Q: An aspartate on a loop of the target, a NUDIX hydrolase from Chloroflexales, sits among the hydroxyl groups of a 73-residue minibinder.

The target sequence: MTMPDSSDQITPSIFAVGGVIYRCRRRDGKPEILIIKKRNGFWTLPKGRIEPGEHELVALHREMREETGLRVVIIAAGETLIYPIIKGDTLCTKQVHYFLVRAHGGKLRLSKAEKIERARWCTLRVAMERIHNPRLHPVVRWAAHQLGITLPL

The starting binder: MARLVQRDGKQYIETDSGTLFRLVYDRRSKKFIVYSPGNPRNYVRVTREELKEIVRNAQGSDDIFLEPVPPEQ

Predicted complex (target, then binder):
Amino acid sequence: MTMPDSSDQITPSIFAVGGVIYRCRRRDGKPEILIIKKRNGFWTLPKGRIEPGEHELVALHREMREETGLRVVIIAAGETLIYPIIKGDTLCTKQVHYFLVRAHGGKLRLSKAEKIERARWCTLRVAMERIHNPRLHPVVRWAAHQLGITLPL
Amino acid sequence: MARLVQRDGKQYIETDSGTLFRLVYDRRSKKFIVYSPGNPRNYVRVTREELKEIVRNAQGSDDIFLEPVPPEQ
Repeated sequence: MTMPDSSDQITPSIFAVGGVIYRCRRRDGKPEILIIKKRNGFWTLPKGRIEPGEHELVALHREMREETGLRVVIIAAGETLIYPIIKGDTLCTKQVHYFLVRAHGGKLRLSKAEKIERARWCTLRVAMERIHNPRLHPVVRWAAHQLGITLPL
Repeated sequence: MARLVQRDGKQYIETDSGTLFRLVYDRRSKKFIVYSPGNPRNYVRVTREELKEIVRNAQGSDDIFLEPVPPEQ
């Protein structure tokens, strides 16, 4: 079998934004981030698709509000995760640009439309332990670094 | 839900609709190539772990789907 050259590759892209939403814990000021539990019981970060013609920062505010009920202030742009998915019967490349954002208004609510079962505020260490997808671990580590938190390896 | 299948010595990912995505293993890079049916230019190169995620998660998404409806607090 001849190995394809990446320069010949054509895979439709799906663009999305995601957020590491944080707050400072009232008793000691330590940062906590919001993780959500999806329908299969696995913990992840909130994210959602950018709509046609929508600027990514507009999408970020909208998706954080739709998925979690929270309004946010954008603190830092992080990396874009790029990975393959099969969506329906189509092989696609998903691209998710993650941001560090601070919770600033709104009320935490779970979205039935996004199939979010639970949401929890947790320390960065707990987030690393609970988030099942290892693709997200560098995002959480990056966020921890931005927040001055040292994580074990 | 996607699953790994083998037909006539060839490997595929089969979706719930029966669509077959050809798998080719490259021993040199230790990666898999996933081809879309009917379009040889629509492919991706994936690690073994990425392949497991695609097969396990049915839609090739990091969104994990369960039968349970989210509970109200």

How do they meet?

A: Every structure and binding effect here is a computed prediction, with no experiment behind it. The binder's Thr15, Ser17 and Thr19 hydrogen-bond to that aspartate, Asp89. Nonpolar binder side chains cover the target's Pro84, Ile86 and Leu91, while binder Arg41 to Tyr43 lie along the target's N-terminal tail.

Q: The first round pairs D62M with V69L. Binder Asp62 grazes target Lys47 and Tyr83, and Val69 has no stable contact. What happens?

A: Computed binding stays about level, so the parent sequence, the best design so far, is unchanged. The pose shifts and Met62 rests against target Phe42, to no evident net benefit.

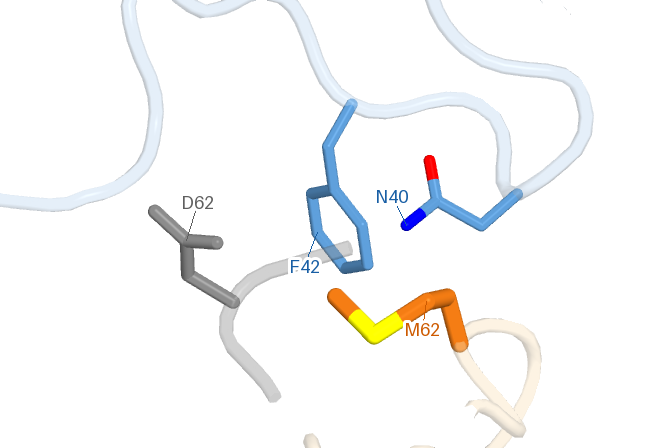
D62M near target Asn40 and Phe42, with the old binder overlaid on the new pose, the old side chain gray, the new one orange and target residues blue. Each close-up shows one of several predicted models, with close polar atoms joined by dashes; the text counts only contacts that most of the models share.

Q: What about R41Q with Y43E? Binder Arg41 pairs backbones with target Ile10, and Tyr43 contacts target Pro4, Asp5, Asp8 and Gln9.

A: They are predicted to diminish binding and are dropped. No reliable pose emerges. Glutamate may be a poor substitute for a ring lying near the target's acidic residues, though either swap could be responsible.

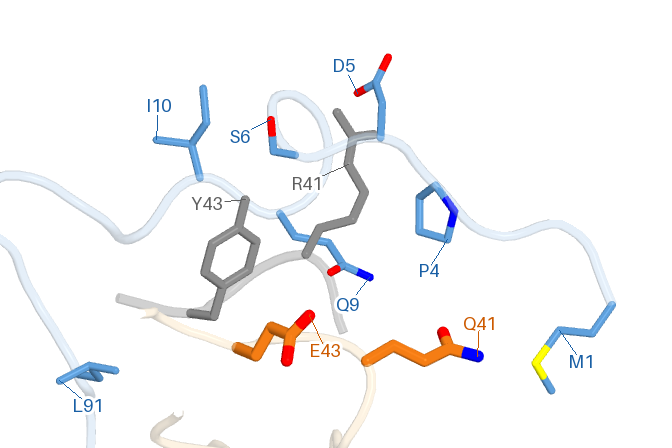
Y43E and R41Q with target Pro4, Asp5, Gln9 and Ile10.

Q: And R45I with R56F? Binder Arg45 brushes target Met3 and Pro4, while Arg56, on the helix, leans on target Phe42.

A: Computed binding goes down, and the parent sequence stays. The binder's placement is uncertain, so no new contacts explain the loss.

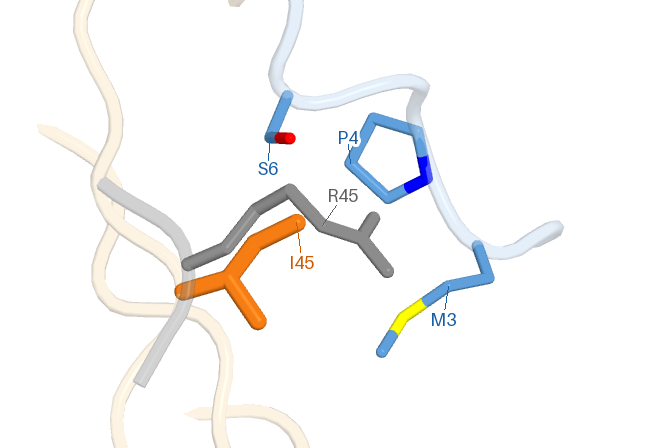
R45I with target Met3, Pro4 and Ser6.

Q: D62M returns alongside I64V, F65N and L66V. In this binder loop, Asp62 has its faint contacts, Phe65 skims target Asn40, and the others hold nothing steadily.

A: Computed binding goes up, making this the parent sequence. The pose shifts, Met62 grazes target Arg39 and Asn40, and the other new residues make no lasting contact. The loop may settle differently, but no single swap can take the credit.

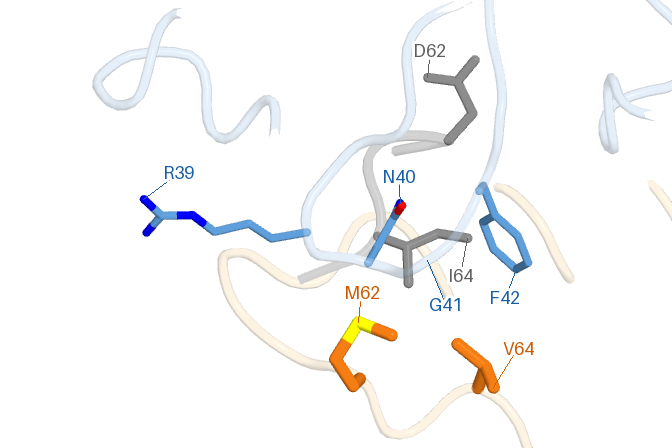
D62M and I64V near target Arg39, Asn40 and Phe42, with the old binder overlaid on the new pose.

Q: Next come N42F and E53L. Binder Asn42 lightly touches target Ile10, Thr11 and Leu91, and Glu53 just reaches target Asn133 and Arg135.

A: By the model, this variant is far less likely to bind, and it is discarded. It has no dependable pose. Both swaps remove hydrogen-bonding side chains, which these spots may need.

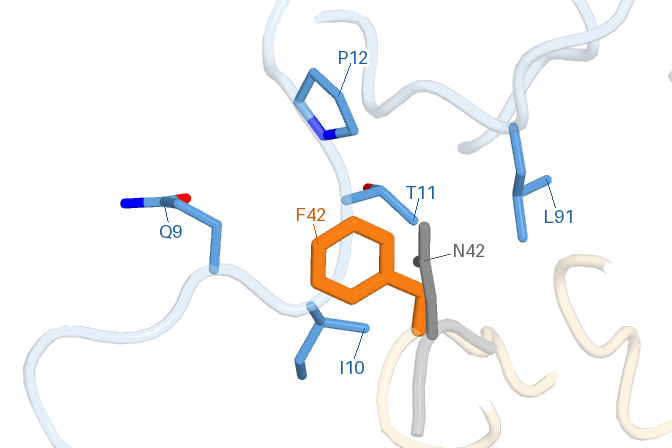
N42F with target Ile10, Thr11 and Leu91.

Q: What of P37V and G60N, where neither binder residue has a steady target contact?

A: The pair is predicted to boost binding and joins the parent sequence. Asn60, on the helix, packs against target Asn40 and hydrogen-bonds to it. Elsewhere, binder Thr15 settles against target Asp89, and binder Asn42 against target Leu91, bonding to its backbone. The new amide plausibly helps by reaching where glycine cannot, though Val37 may contribute indirectly.

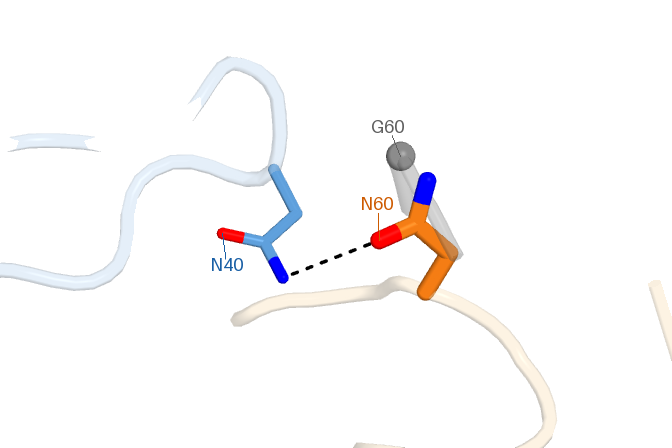
G60N beside target Asn40, with the old binder overlaid on the new pose.

Q: How do N42D and R56V fare? Binder Asn42 now hydrogen-bonds to the backbone of target Ile10 and Leu91, and Arg56 still meets target Phe42.

A: Computed binding goes down sharply, so neither is kept. The pose is unresolved. Aspartate resembles asparagine in shape but lacks its side-chain hydrogen-bond donor, which could matter, as could valine's shorter reach.

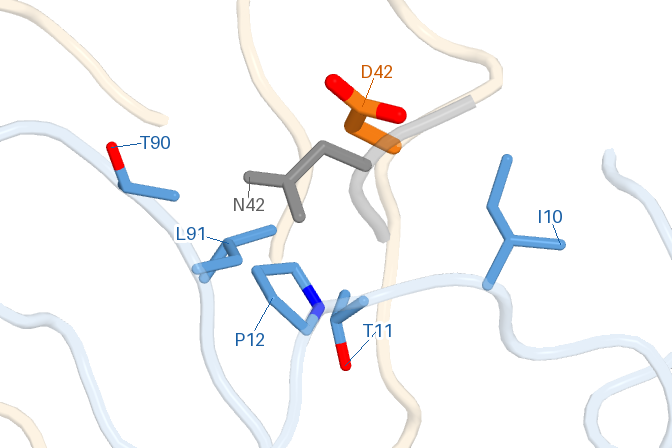
N42D with target Ile10, Thr11 and Leu91.

Q: Then T15D with Y43F? Binder Thr15 hydrogen-bonds to target Asp89, and Tyr43 lies against target Gln9, bonding through its own backbone.

A: The model rates this less likely to bind, and the parent sequence stands. The binder sits differently, with neither new residue in steady contact. Repulsion between Asp15 and the target's Asp89 is a reasonable guess, though the tyrosine hydroxyl is also lost.

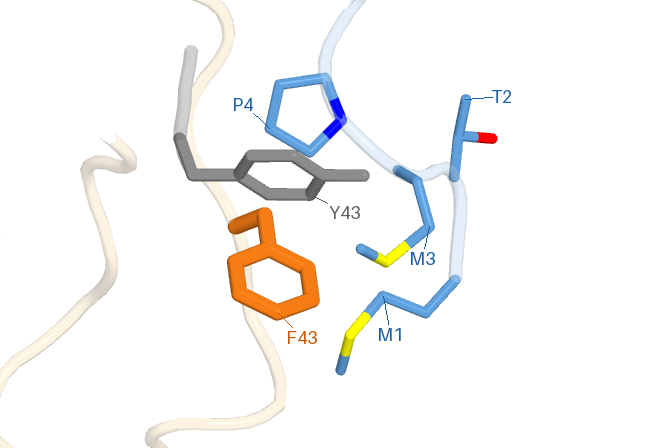
Y43F near target Met1 to Pro4, with the old binder overlaid on the new pose.

Q: Another round combines T19Y, F21N, V44K and I54K. Binder Thr19 bonds to target Asp89, while Phe21, Val44 and Ile54 together cover target Pro84, Ile86 and Leu91.

A: These swaps are predicted to diminish binding greatly and are set aside. No trustworthy pose remains. Polar and charged groups probably suit that greasy patch badly, and tyrosine may be too bulky to replace threonine.

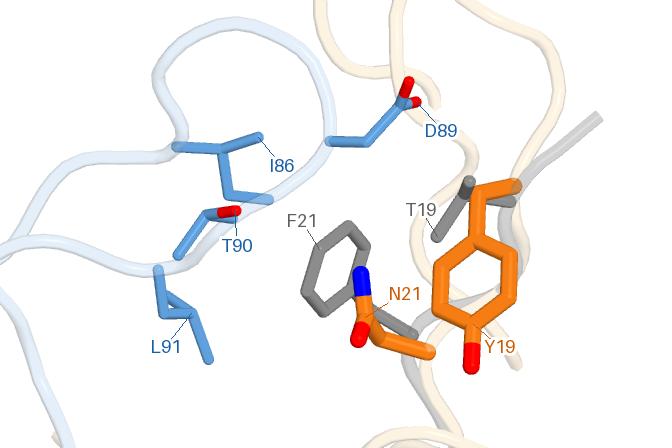
F21N and T19Y with target Ile86, Asp89 and Leu91, the variant overlaid on the earlier pose.

Q: What about V34L and V46F? Binder Val34 rests on target Leu91, and Val46 grazes target Pro84.

A: Computed binding goes down steeply, and both valines stay. With no clear pose the cause is uncertain, but larger side chains may crowd a close fit even when they remain nonpolar.

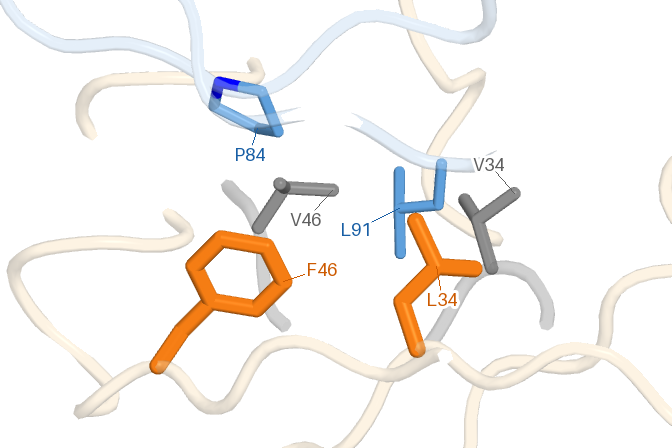
V34L and V46F with target Pro84 and Leu91.

Q: And S29E with Y35Q? Binder Ser29 has no regular target partner, and Tyr35 brushes target Leu91.

A: This version is more likely to bind, by the model, and becomes the parent sequence. Glu29 makes no steady contact, and Gln35 only skims target Thr2, Pro4 and Leu91. Binder Val24 gains packing with target Met1, while binder Thr15 loses its packing with target Asp89. These small changes don't clearly explain the gain.

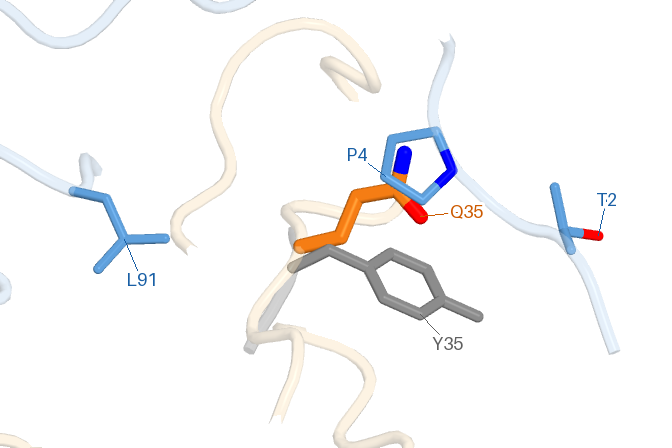
Y35Q with target Thr2, Pro4 and Leu91.

Q: Next are N42Y and Q73Y. Binder Asn42 bridges target Ile10 and Leu91, whereas Gln73 has no stable contact.

A: Computed binding goes down a long way, and the parent sequence is retained. In a shifted pose, Tyr42 lies on target Thr11 and Pro12, and Tyr73 stays unengaged. Binder Ala58 meets target Ile86, but binder Arg41 loses its backbone pairing with target Ile10 and its packing with target Asp8. The ring at 42 probably disrupts the fit along the tail.

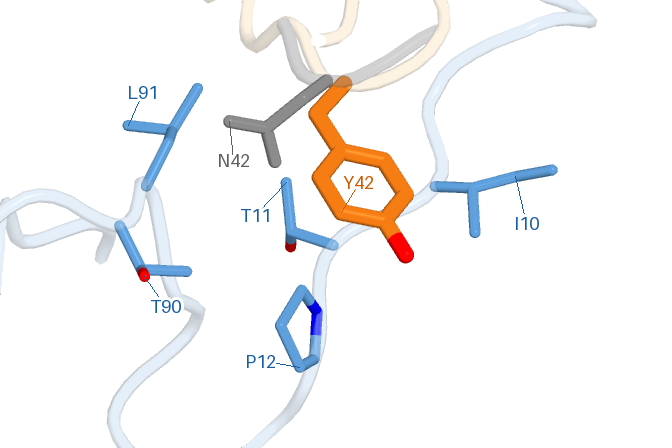
N42Y with target Ile10, Thr11, Pro12 and Leu91.

Q: What follows from T19V, P40G, R41K and N42R? Binder Thr19 bonds to target Asp89, Pro40 grazes target Pro4, and Arg41 and Asn42 between them hold target Asp8, Ile10 and Leu91.

A: The variant is much less likely to bind, by the model, and is dropped. It docks differently, with none of the new residues in lasting contact. Removing a hydroxyl while remaking the loop may loosen both anchors at once.

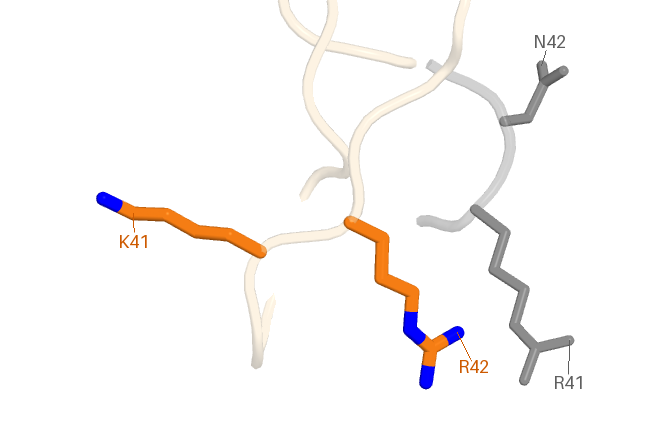
N42R and R41K, with the old binder overlaid on the new pose.

Q: How about V24I and V55I? Binder Val24 touches target Met1, and Val55 has no steady target partner.

A: Predicted binding hardly moves, so the parent sequence stays. Ile24 still touches target Met1 and Ile55 gains no contact, suggesting that the extra bulk is simply tolerated.

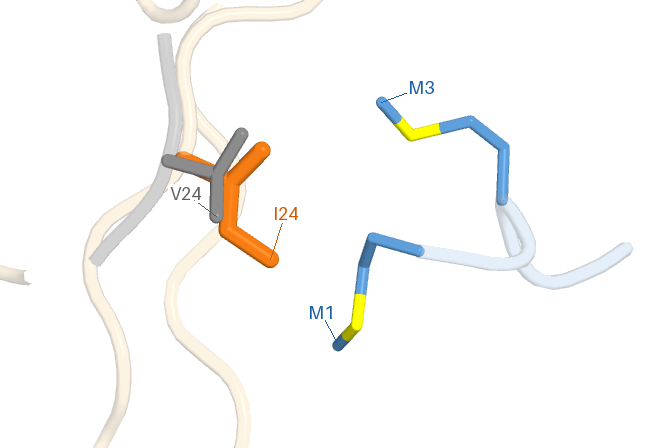
V24I with target Met1 and Met3.

Q: And K30R with P71V, at binder positions lacking stable target contacts?

A: Computed binding is essentially unchanged, and neither is adopted. Both new residues remain unengaged, which probably explains it. Target Met1 now lies against binder Gln35 instead of Val24.

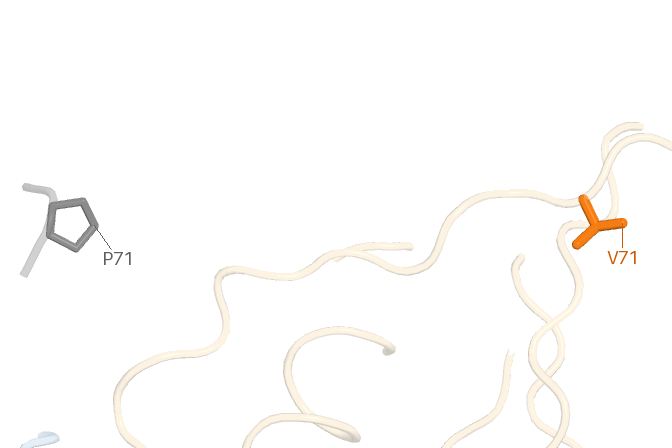
P71V, with the old binder overlaid on the new pose.

Q: What do R45D and D63E do? Binder Arg45 brushes target Met3. Binder Asp63, initially salt-bridged to target Lys38 and Lys47, now has no steady contact.

A: They are predicted to diminish binding severely and are left out. The pose changes, with Asp45 unengaged and Glu63 grazing target Phe42. Both rounds that replace Arg45 lose ground, hinting at a role beyond its faint contact, but neither isolates it.

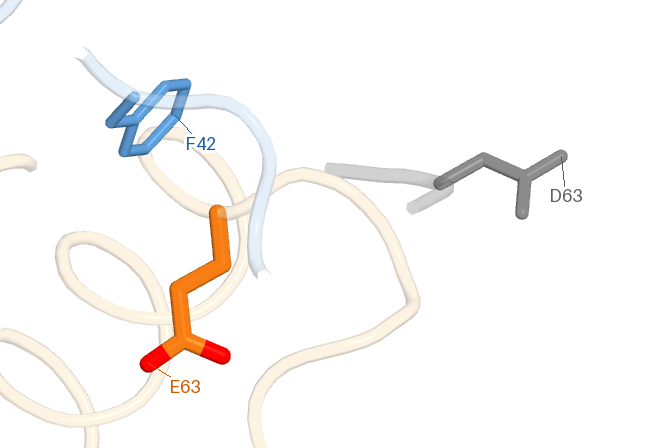
D63E near target Phe42, with the old binder overlaid on the new pose.

Q: Which design comes out best?

A: The one carrying S29E, Y35Q, P37V, G60N, D62M, I64V, F65N and L66V. By the model it is far more likely to bind than the start, and its interface is confidently predicted.

Its sequence: MARLVQRDGKQYIETDSGTLFRLVYDRREKKFIVQSVGNPRNYVRVTREELKEIVRNAQNSMDVNVEPVPPEQ

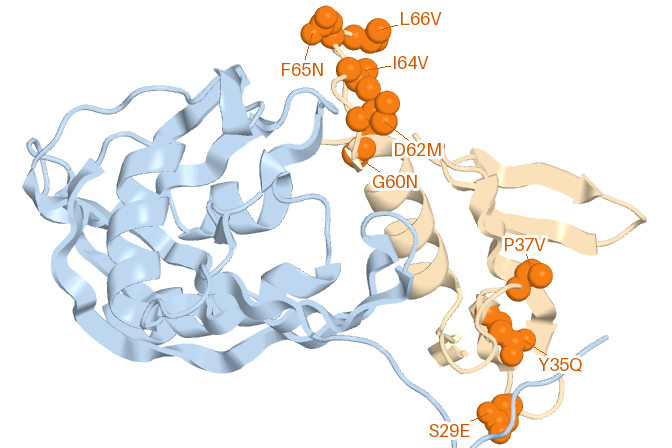
The whole final complex, with the target pale blue, the binder pale orange and side chains that differ from the start as orange spheres.

Q: What does this target want from a binder?

A: The predictions favor small hydroxyl side chains at binder positions 15, 17 and 19 around target Asp89. They favor nonpolar cover for target Pro84, Ile86 and Leu91, supplied by binder Ile13, Phe21, Val34, Val44 and Ile54. Along the target's tail, they favor backbone pairing from binder Arg41, a tyrosine at 43, and an asparagine at 42 linking target Ile10 to Leu91. Every variant replacing that asparagine fares far worse, although always with other swaps. On the helix, binder Glu53 and Arg56 meet target Asn133 and Phe42.

The predicted gains come from grouped swaps at positions with little or no prior contact. The model therefore favors varying the edges, while avoiding acid beside target Asp89, charge or extra bulk over the nonpolar patch, and probably the loss of binder Arg45 or Arg56.